User: The target is a transcriptional regulator from Halobacteriales.

Target sequence: MAYDIEDTAEFTAGNHDNVHRLHVVTQKRRYNLIVDILGHPRGLPSLSELDYMNPPVERTTIQDHLQRLIEVDVVETVVIPVGERSRDLPHVFYGLTESGRQLLDSHGLLDEAEAWQDLYARVEKPEKIRTYEDAPRPERTEI

Starting nanobody: QVQLQESGGGLVQPGGSLRLSCAASGTTVSDSIMGWYRQAPGKERELVASITISGFKIYAESVEGRFTISRDNVKNTLYLQMNSLKPEDTAMYYCRDFSFSSWGQGTQVTVSS

Modelled complex:
């Protein structure tokens, strides 16, 4: 599949910011986290799910990479309100921002998202991680 | 430009083994989700095996326990070790780089007595 050149027009409109954001996104460990977020059936993995998917990377290193992605507005946290939380289930999730999704799309990095979702579903997971995968997520804010 | 070149196919008897190779250029196999697909005549391509960037290996049920996917980062090459081959494994085998939607030209595997 050829890369869609027409998407570069939106990238050009924000060059200095988007060049830096793209540099942050394309570092191997951070790119792998983005692939996992896109592959997640809800688009909203918890830290424990990301930790499971990324051996041998330490949990604190994953947190640092997620913070870098948050700082450049590619990833955001989504949190279950206190009154809606379930015991023993995650309450904080990581998703792509709309701006981050647009950045990835303009460079053809979303072209394989459906295949990544299929592969993510096929990774063997222990029962704890499967339970977290099915846990409730908050509704994302609408436009 | 990503280029993928498969090799190692051939004619083999049932129960035999083959090792397929996929030499990659324009991409790094350890930085991409990589996989093997196969297509028998008159059938759709189907996933045989895949390896994620983090190294998780995924197999179709029909080949689990018989096939092993691996990669060599020094040679930038993806492998598929195929053991206990059966006639139903006869197909054209393709290497795929999921990150760039790239396919190789394929290598024929024929399992026949």
């Amino acid at each position: 599949m050829a890369y869609d050149i027409e998407d570069t027009a939106e990238f050009t409109a924000g060059n200095h910011d988007n060049v830096h954001r793209l540099h942050v996104v394309t570092q191997k460990r951070r790119y792998n986290l983005i692939v996992d977020i896109l592959g997640h059936p809800r688009g909203l993995p918890s830290l424990s799910e990301l930790d499971y998917m990324n051996p041998p990377v330490e949990r604190t290193t994953i947190q640092d990479h997620l913070q870098r992605l948050i700082e450049v507005d590619v990833v955001e946290t989504v949190v279950i309100p206190v009154g809606e939380r379930s015991r023993d289930l995650p309450h904080v999730f990581y998703g792509l921002t709309e701006s981050g999704r647009q950045l990835l799309d303009s460079h053809g990095l979303l072209d394989e998202a459906e295949a990544w979702q299929d592969l993510y579903a096929r990774v063997e997971k222990p029962e704890k991680i499967r339970t977290y995968e099915d846990a409730p997520r908050p509704e994302r804010t609408e436009i | 430009q990503v280029q993928l070149q498969e090799s190692g196919g051939g004619l083999v008897q049932p129960g035999g083994s083959l090792r397929l190779s996929c030499a990659a250029s324009g991409t790094t196999v350890s930085d991409s989700i990589m996989g093997w697909y196969r297509q028998a005549p008159g059938k759709e391509r189907e996933l045989v095996a895949s390896i994620t960037i983090s190294g998780f290996k995924i197999y179709a049920e029909s080949v689990e326990g018989r096939f092993t996917i691996s990669r060599d980062n020094v040679k930038n090459t993806l492998y598929l070790q195929m053991n206990s081959l059966k006639p139903e494994d006869t197909a054209m085998y393709y290497c795929r780089d999921f990150s760039f939607s790239s396919w190789g030209q394929g290598t024929q595997v024929t399992v026949s007595s």

All structures and changes in binding are computed predictions, unconfirmed by measurement.

Numbering each chain sequentially, which binds more strongly: this parent sequence or its mutant with serine 54 to glycine and serine 99 to asparagine?

Model: The mutant is predicted to bind more strongly and becomes the parent sequence. In CDR2, Gly54 gives up hydrogen bonds to the target's Asn32 and Met53 backbone. In CDR3, Asn99 rests against target Tyr31, whereas serine only grazed Trp116. The new packing or glycine's flexibility may help, but neither substitution is tested alone.

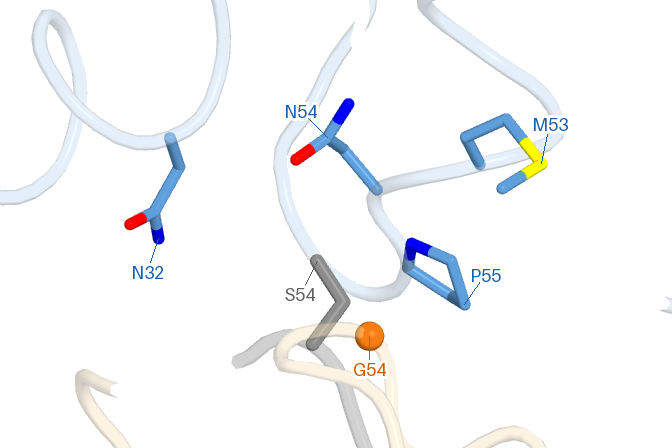
Serine 54 to glycine, with the old side chain gray, the new residue orange, and target Asn32, Met53, Asn54 and Pro55 blue. Dashes in these pictures mark polar contacts in a single prediction; some don't hold up in repeat predictions, and the text doesn't count them.

User: Could isoleucine 33 to leucine, serine 50 to phenylalanine and phenylalanine 98 to tyrosine weaken the interaction?

Model: Yes, they are predicted to weaken it greatly, leaving no reliable binding position. In the parent sequence, all three residues lie near target Leu119, with Phe98 also against Ala115. A ring replacing little Ser50 may crowd this patch.

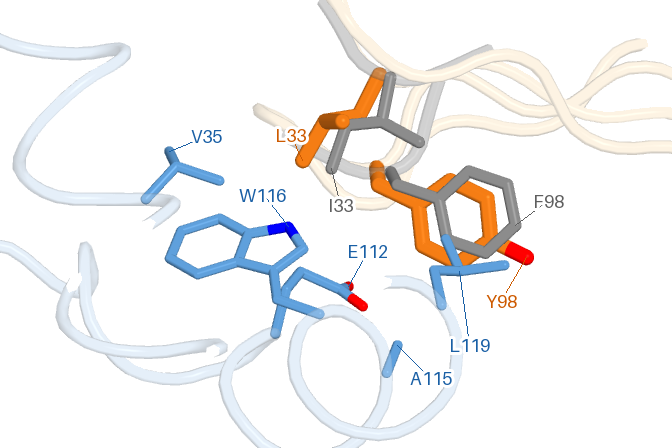
Phenylalanine 98 to tyrosine and isoleucine 33 to leucine, overlaid on the parent's pose near target Ala115, Trp116 and Leu119.

User: Are serine 50 to tyrosine, isoleucine 58 to methionine and asparagine 99 to isoleucine likely to make the binder stickier?

Model: No, it is predicted to be far less sticky and cannot be placed with confidence. The substitutions put at risk Ile58's packing with target Leu119 and Arg122, and Asn99's with target Tyr31. A ring at binder position 50 is again a suspect, though not isolated.

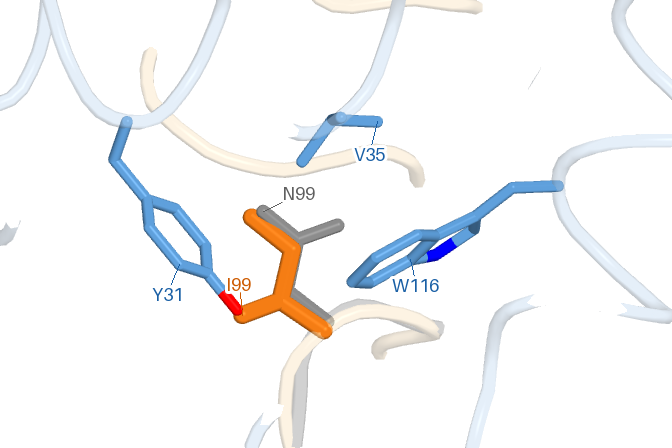
Asparagine 99 to isoleucine, overlaid on the parent's pose near target Tyr31, Val35 and Trp116.

User: Do isoleucine 33 to tryptophan, isoleucine 58 to valine and phenylalanine 98 to glutamine bring a gain in affinity?

Model: No, they reduce predicted affinity. Where Ile33 made only glancing contact, Trp33 reaches target Met53, Leu119, Tyr120 and Val123. However, Val58 trades target Leu119 for Val123, and Gln98 leaves target Ala115, although it gains a backbone hydrogen bond with Trp116. Putting a polar amide on this hydrophobic surface may cost more than the added contacts return.

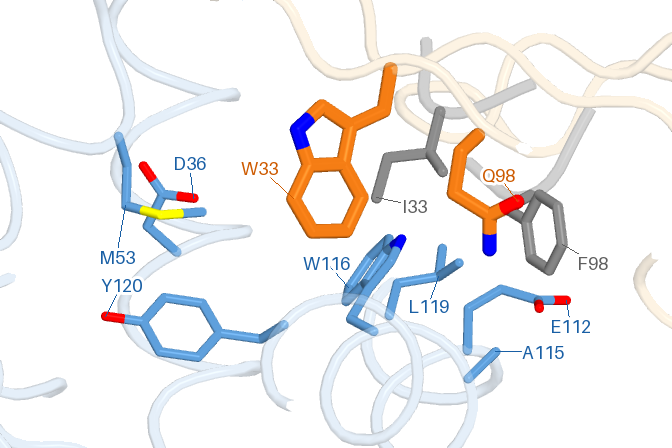
Isoleucine 33 to tryptophan and phenylalanine 98 to glutamine, with target Met53, Ala115, Trp116, Leu119 and Tyr120.

User: Is phenylalanine 56 to glutamine a favorable change for binding?

Model: No, it is predicted to be highly unfavorable. The binder's Phe56 spans target Tyr52, Met53, Pro55 and Val123. Glutamine keeps only the Val123 packing and adds a hydrogen bond to the Tyr52 backbone, apparently a poor exchange for covering a largely nonpolar patch.

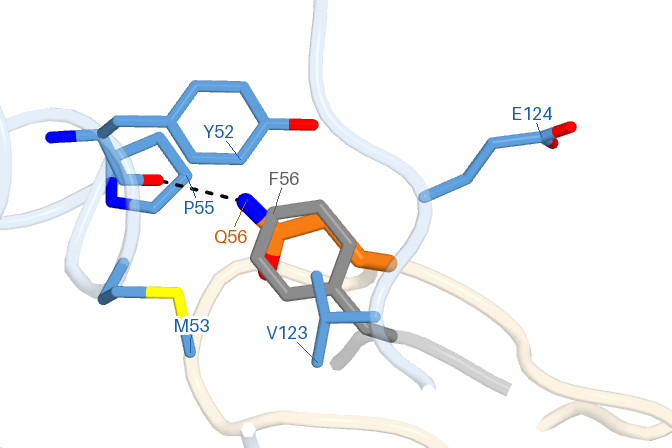
Phenylalanine 56 to glutamine, with target Tyr52, Met53, Pro55 and Val123.

User: Is the mutant with phenylalanine 56 to isoleucine and isoleucine 58 to leucine a poorer binder than the parent sequence?

Model: Yes, it is predicted to be much poorer, with no dependable pose. Both CDR2 residues stay hydrophobic, so their altered shapes may disturb the fit of position 56 around target Met53 and position 58 against target Leu119 and Arg122.

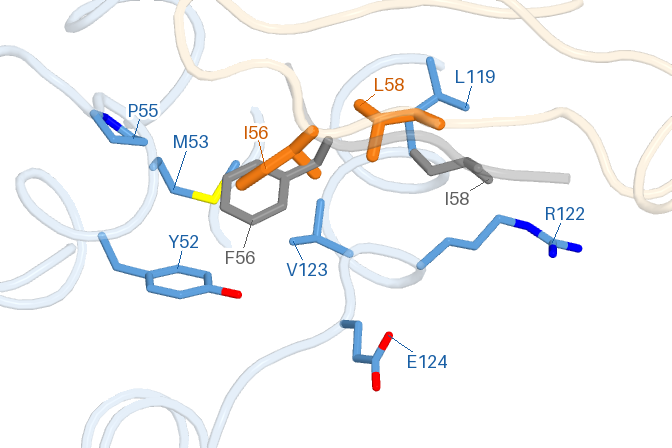
Phenylalanine 56 to isoleucine and isoleucine 58 to leucine, with target Tyr52, Met53, Leu119, Arg122 and Val123.

User: Rank the mutant with isoleucine 33 to leucine, phenylalanine 56 to isoleucine and asparagine 99 to phenylalanine against the parent sequence.

Model: The parent sequence is predicted to bind far more strongly. Leu33 only skims the target, and Ile56 loses the ring's contact with target Tyr52. Phe99 keeps target Tyr31 and spreads onto Thr26 and Lys28, while that lysine exchanges its salt bridge with binder Asp31 for a hydrogen bond with binder Ser32. Either loss could contribute.

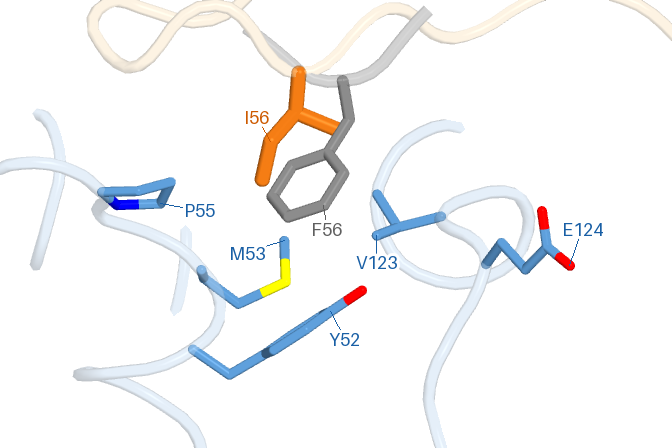
Phenylalanine 56 to isoleucine, with target Tyr52, Met53, Pro55 and Val123.

User: Could threonine 28 to aspartate and isoleucine 58 to leucine weaken the interaction?

Model: Yes, predicted binding falls sharply, and no trustworthy arrangement emerges. The binder's Thr28, in CDR1, has no stable contact, whereas Ile58 leans on target Leu119 and Arg122. That makes the leucine the more direct suspect, although the added charge could also matter.

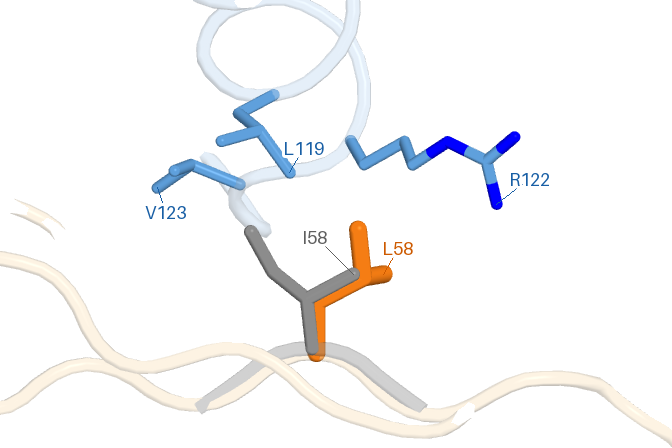
Isoleucine 58 to leucine, overlaid on the parent's pose near target Leu119, Arg122 and Val123.

User: Is serine 50 to alanine likely to make the binder stickier?

Model: Yes, it is predicted to be stickier, and Ala50 joins Gly54 and Asn99 in the parent sequence. Serine only brushes target Leu119, while alanine packs against it. Removing the hydroxyl probably suits this hydrophobic neighbor, without the bulk of the rings tried earlier.

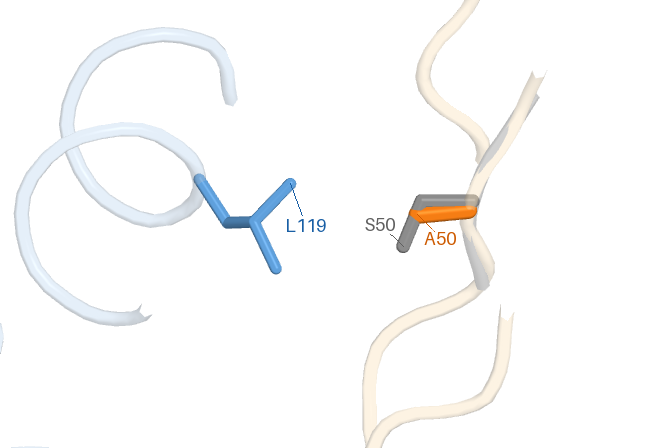
Serine 50 to alanine, beside target Leu119.

User: Do alanine 50 to serine, phenylalanine 56 to isoleucine and serine 101 to glycine raise affinity?

Model: No, computed affinity drops. Ser50 loosens the contact with target Leu119, undoing the previous gain. Ile56 loses target Tyr52, and Gly101 lacks the hydroxyl available to hydrogen-bond with target Glu112. Each substitution removes something, but their shares are unknown.

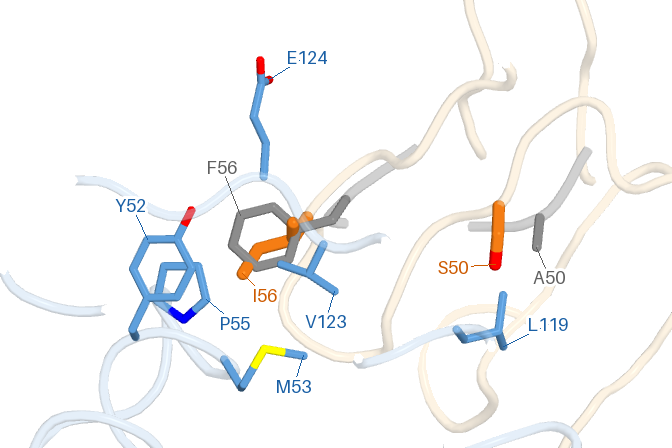
Phenylalanine 56 to isoleucine and alanine 50 to serine, with target Tyr52, Met53, Pro55, Leu119 and Val123.

User: Are isoleucine 33 to leucine and isoleucine 53 to leucine favorable for binding?

Model: No, the pair is predicted to be unfavorable. Leu33 keeps target Leu119 and adds Trp116, while Leu53 sits against target Asn32 as isoleucine did. These contacts do not explain the decline.

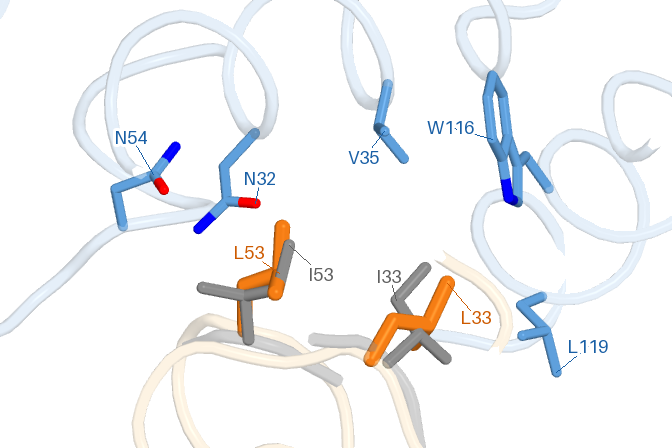
Isoleucine 33 to leucine and isoleucine 53 to leucine, with target Asn32, Val35, Trp116 and Leu119.

User: Is the mutant with isoleucine 58 to glutamate, arginine 96 to asparagine and serine 101 to arginine a poorer binder?

Model: Yes, far poorer by prediction, and its placement is uncertain. In the parent sequence, Arg96 forms a salt bridge and Ser101 a hydrogen bond with target Glu112. Both partners are replaced, and Glu58 brings a charge to where isoleucine met target Leu119, Arg122 and Val123. Polar and hydrophobic anchors may be failing together.

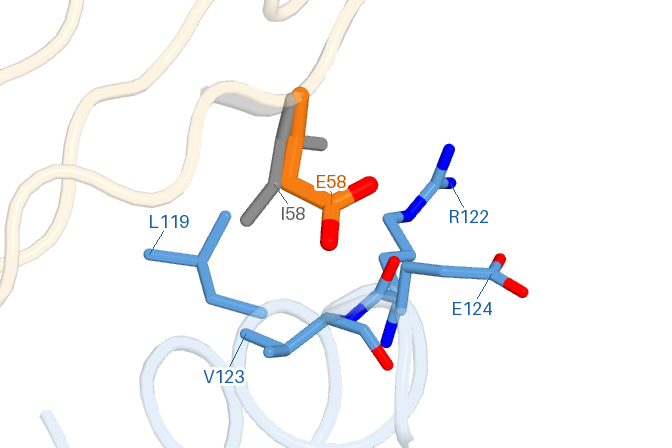
Isoleucine 58 to glutamate, overlaid on the parent's pose near target Leu119, Arg122, Val123 and Glu124.

User: Which binds more strongly, the parent sequence or the mutant with only isoleucine 33 to leucine?

Model: The parent sequence is predicted to bind more strongly. Either side chain at this CDR1 position meets target Leu119, so the contacts offer no clear cause. Leucine branches farther from the backbone and may fit less well in these surroundings.

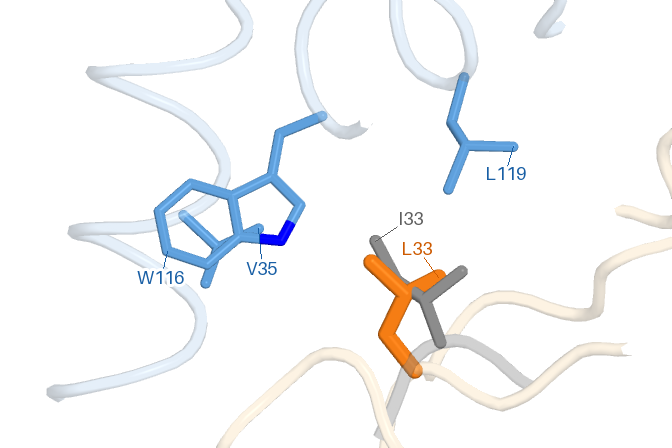
Isoleucine 33 to leucine, with target Val35, Trp116 and Leu119.

User: Could isoleucine 58 to leucine alone weaken the interaction?

Model: Yes, it is expected to weaken it. Leu58 retains target Leu119, Arg122 and Val123, but binder Ile33 loses its packing with that Leu119. A new hydrogen bond from binder Asn99 to target Asn32 apparently does not compensate.

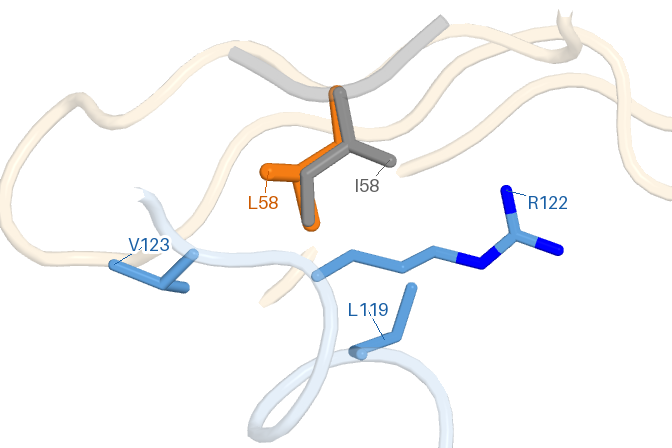
Isoleucine 58 to leucine, with target Leu119, Arg122 and Val123.

User: Are isoleucine 33 to leucine, phenylalanine 56 to isoleucine and isoleucine 58 to leucine together likely to make the binder stickier?

Model: Yes, this mutant is predicted to be stickier and becomes the parent sequence. The binder shifts its pose. Leu33 moves from target Leu119 to Tyr31, Val35 and Trp116. Leu58 keeps target Leu119 but exchanges Arg122 and Val123 for Trp116 and Tyr120. Ile56 holds target Met53 and Val123, releasing Tyr52 and Pro55.

Elsewhere, target Lys28 swaps its salt bridge with binder Asp31 for hydrogen bonds with binder Thr27 and Ser32, and the binder's framework Tyr37 meets target Glu112. Each leucine alone lowers predicted binding, so the substitutions seem to cooperate, probably by allowing a different fit around target Trp116.

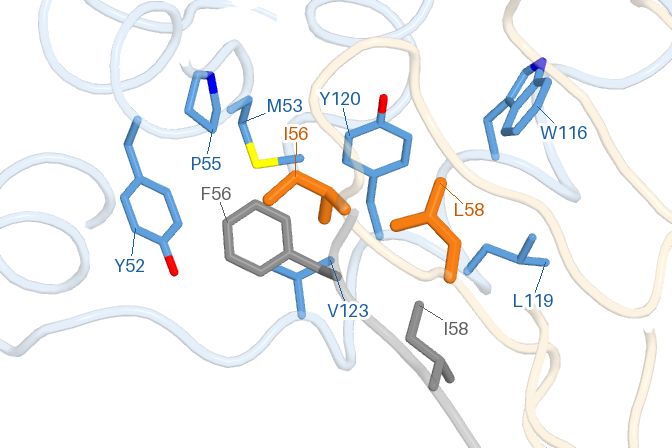
Phenylalanine 56 to isoleucine and isoleucine 58 to leucine, with target Met53, Trp116, Leu119, Tyr120 and Val123.

User: Which design is best overall?

Model: That last mutant, which has a confidently modelled interface and is predicted to bind far better than the starting nanobody. It carries Leu33, Ala50, Gly54, Ile56, Leu58 and Asn99.

Final sequence: QVQLQESGGGLVQPGGSLRLSCAASGTTVSDSLMGWYRQAPGKERELVAAITIGGIKLYAESVEGRFTISRDNVKNTLYLQMNSLKPEDTAMYYCRDFNFSSWGQGTQVTVSS

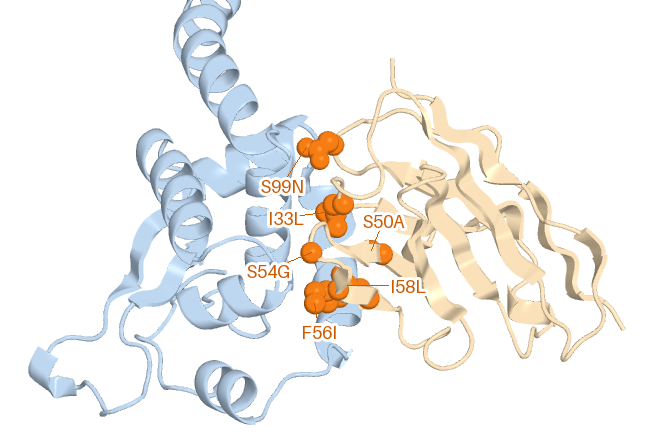
The final complex, with the target pale blue, the binder pale orange and side chains that differ from the start as orange spheres.

User: What does this target want from a binder?

Model: The predictions favor hydrophobic packing on the target helix bearing Trp116 and Leu119. In the best design, aliphatic Leu33, Leu47 and Leu58, small Ala50 and aromatic Phe98 all meet target Trp116. Nonpolar Ile56 covers target Met53 and Val123, and Ile53 lies along target Lys28, Arg29 and Asn32.

They also favor polar partners around that core: binder Arg96 and Tyr37 for target Glu112, binder Thr27 and Ser32 for target Lys28, and binder Asn99 for the backbone of target Thr26.

They disfavor glutamine at binder position 56 and, less certainly because other substitutions came along, rings at 50, glutamate at 58 and removing the partners of target Glu112. Binder positions 33, 56 and 58 are best judged as a set, since leucine, isoleucine and leucine there improve predicted binding only when all three are present.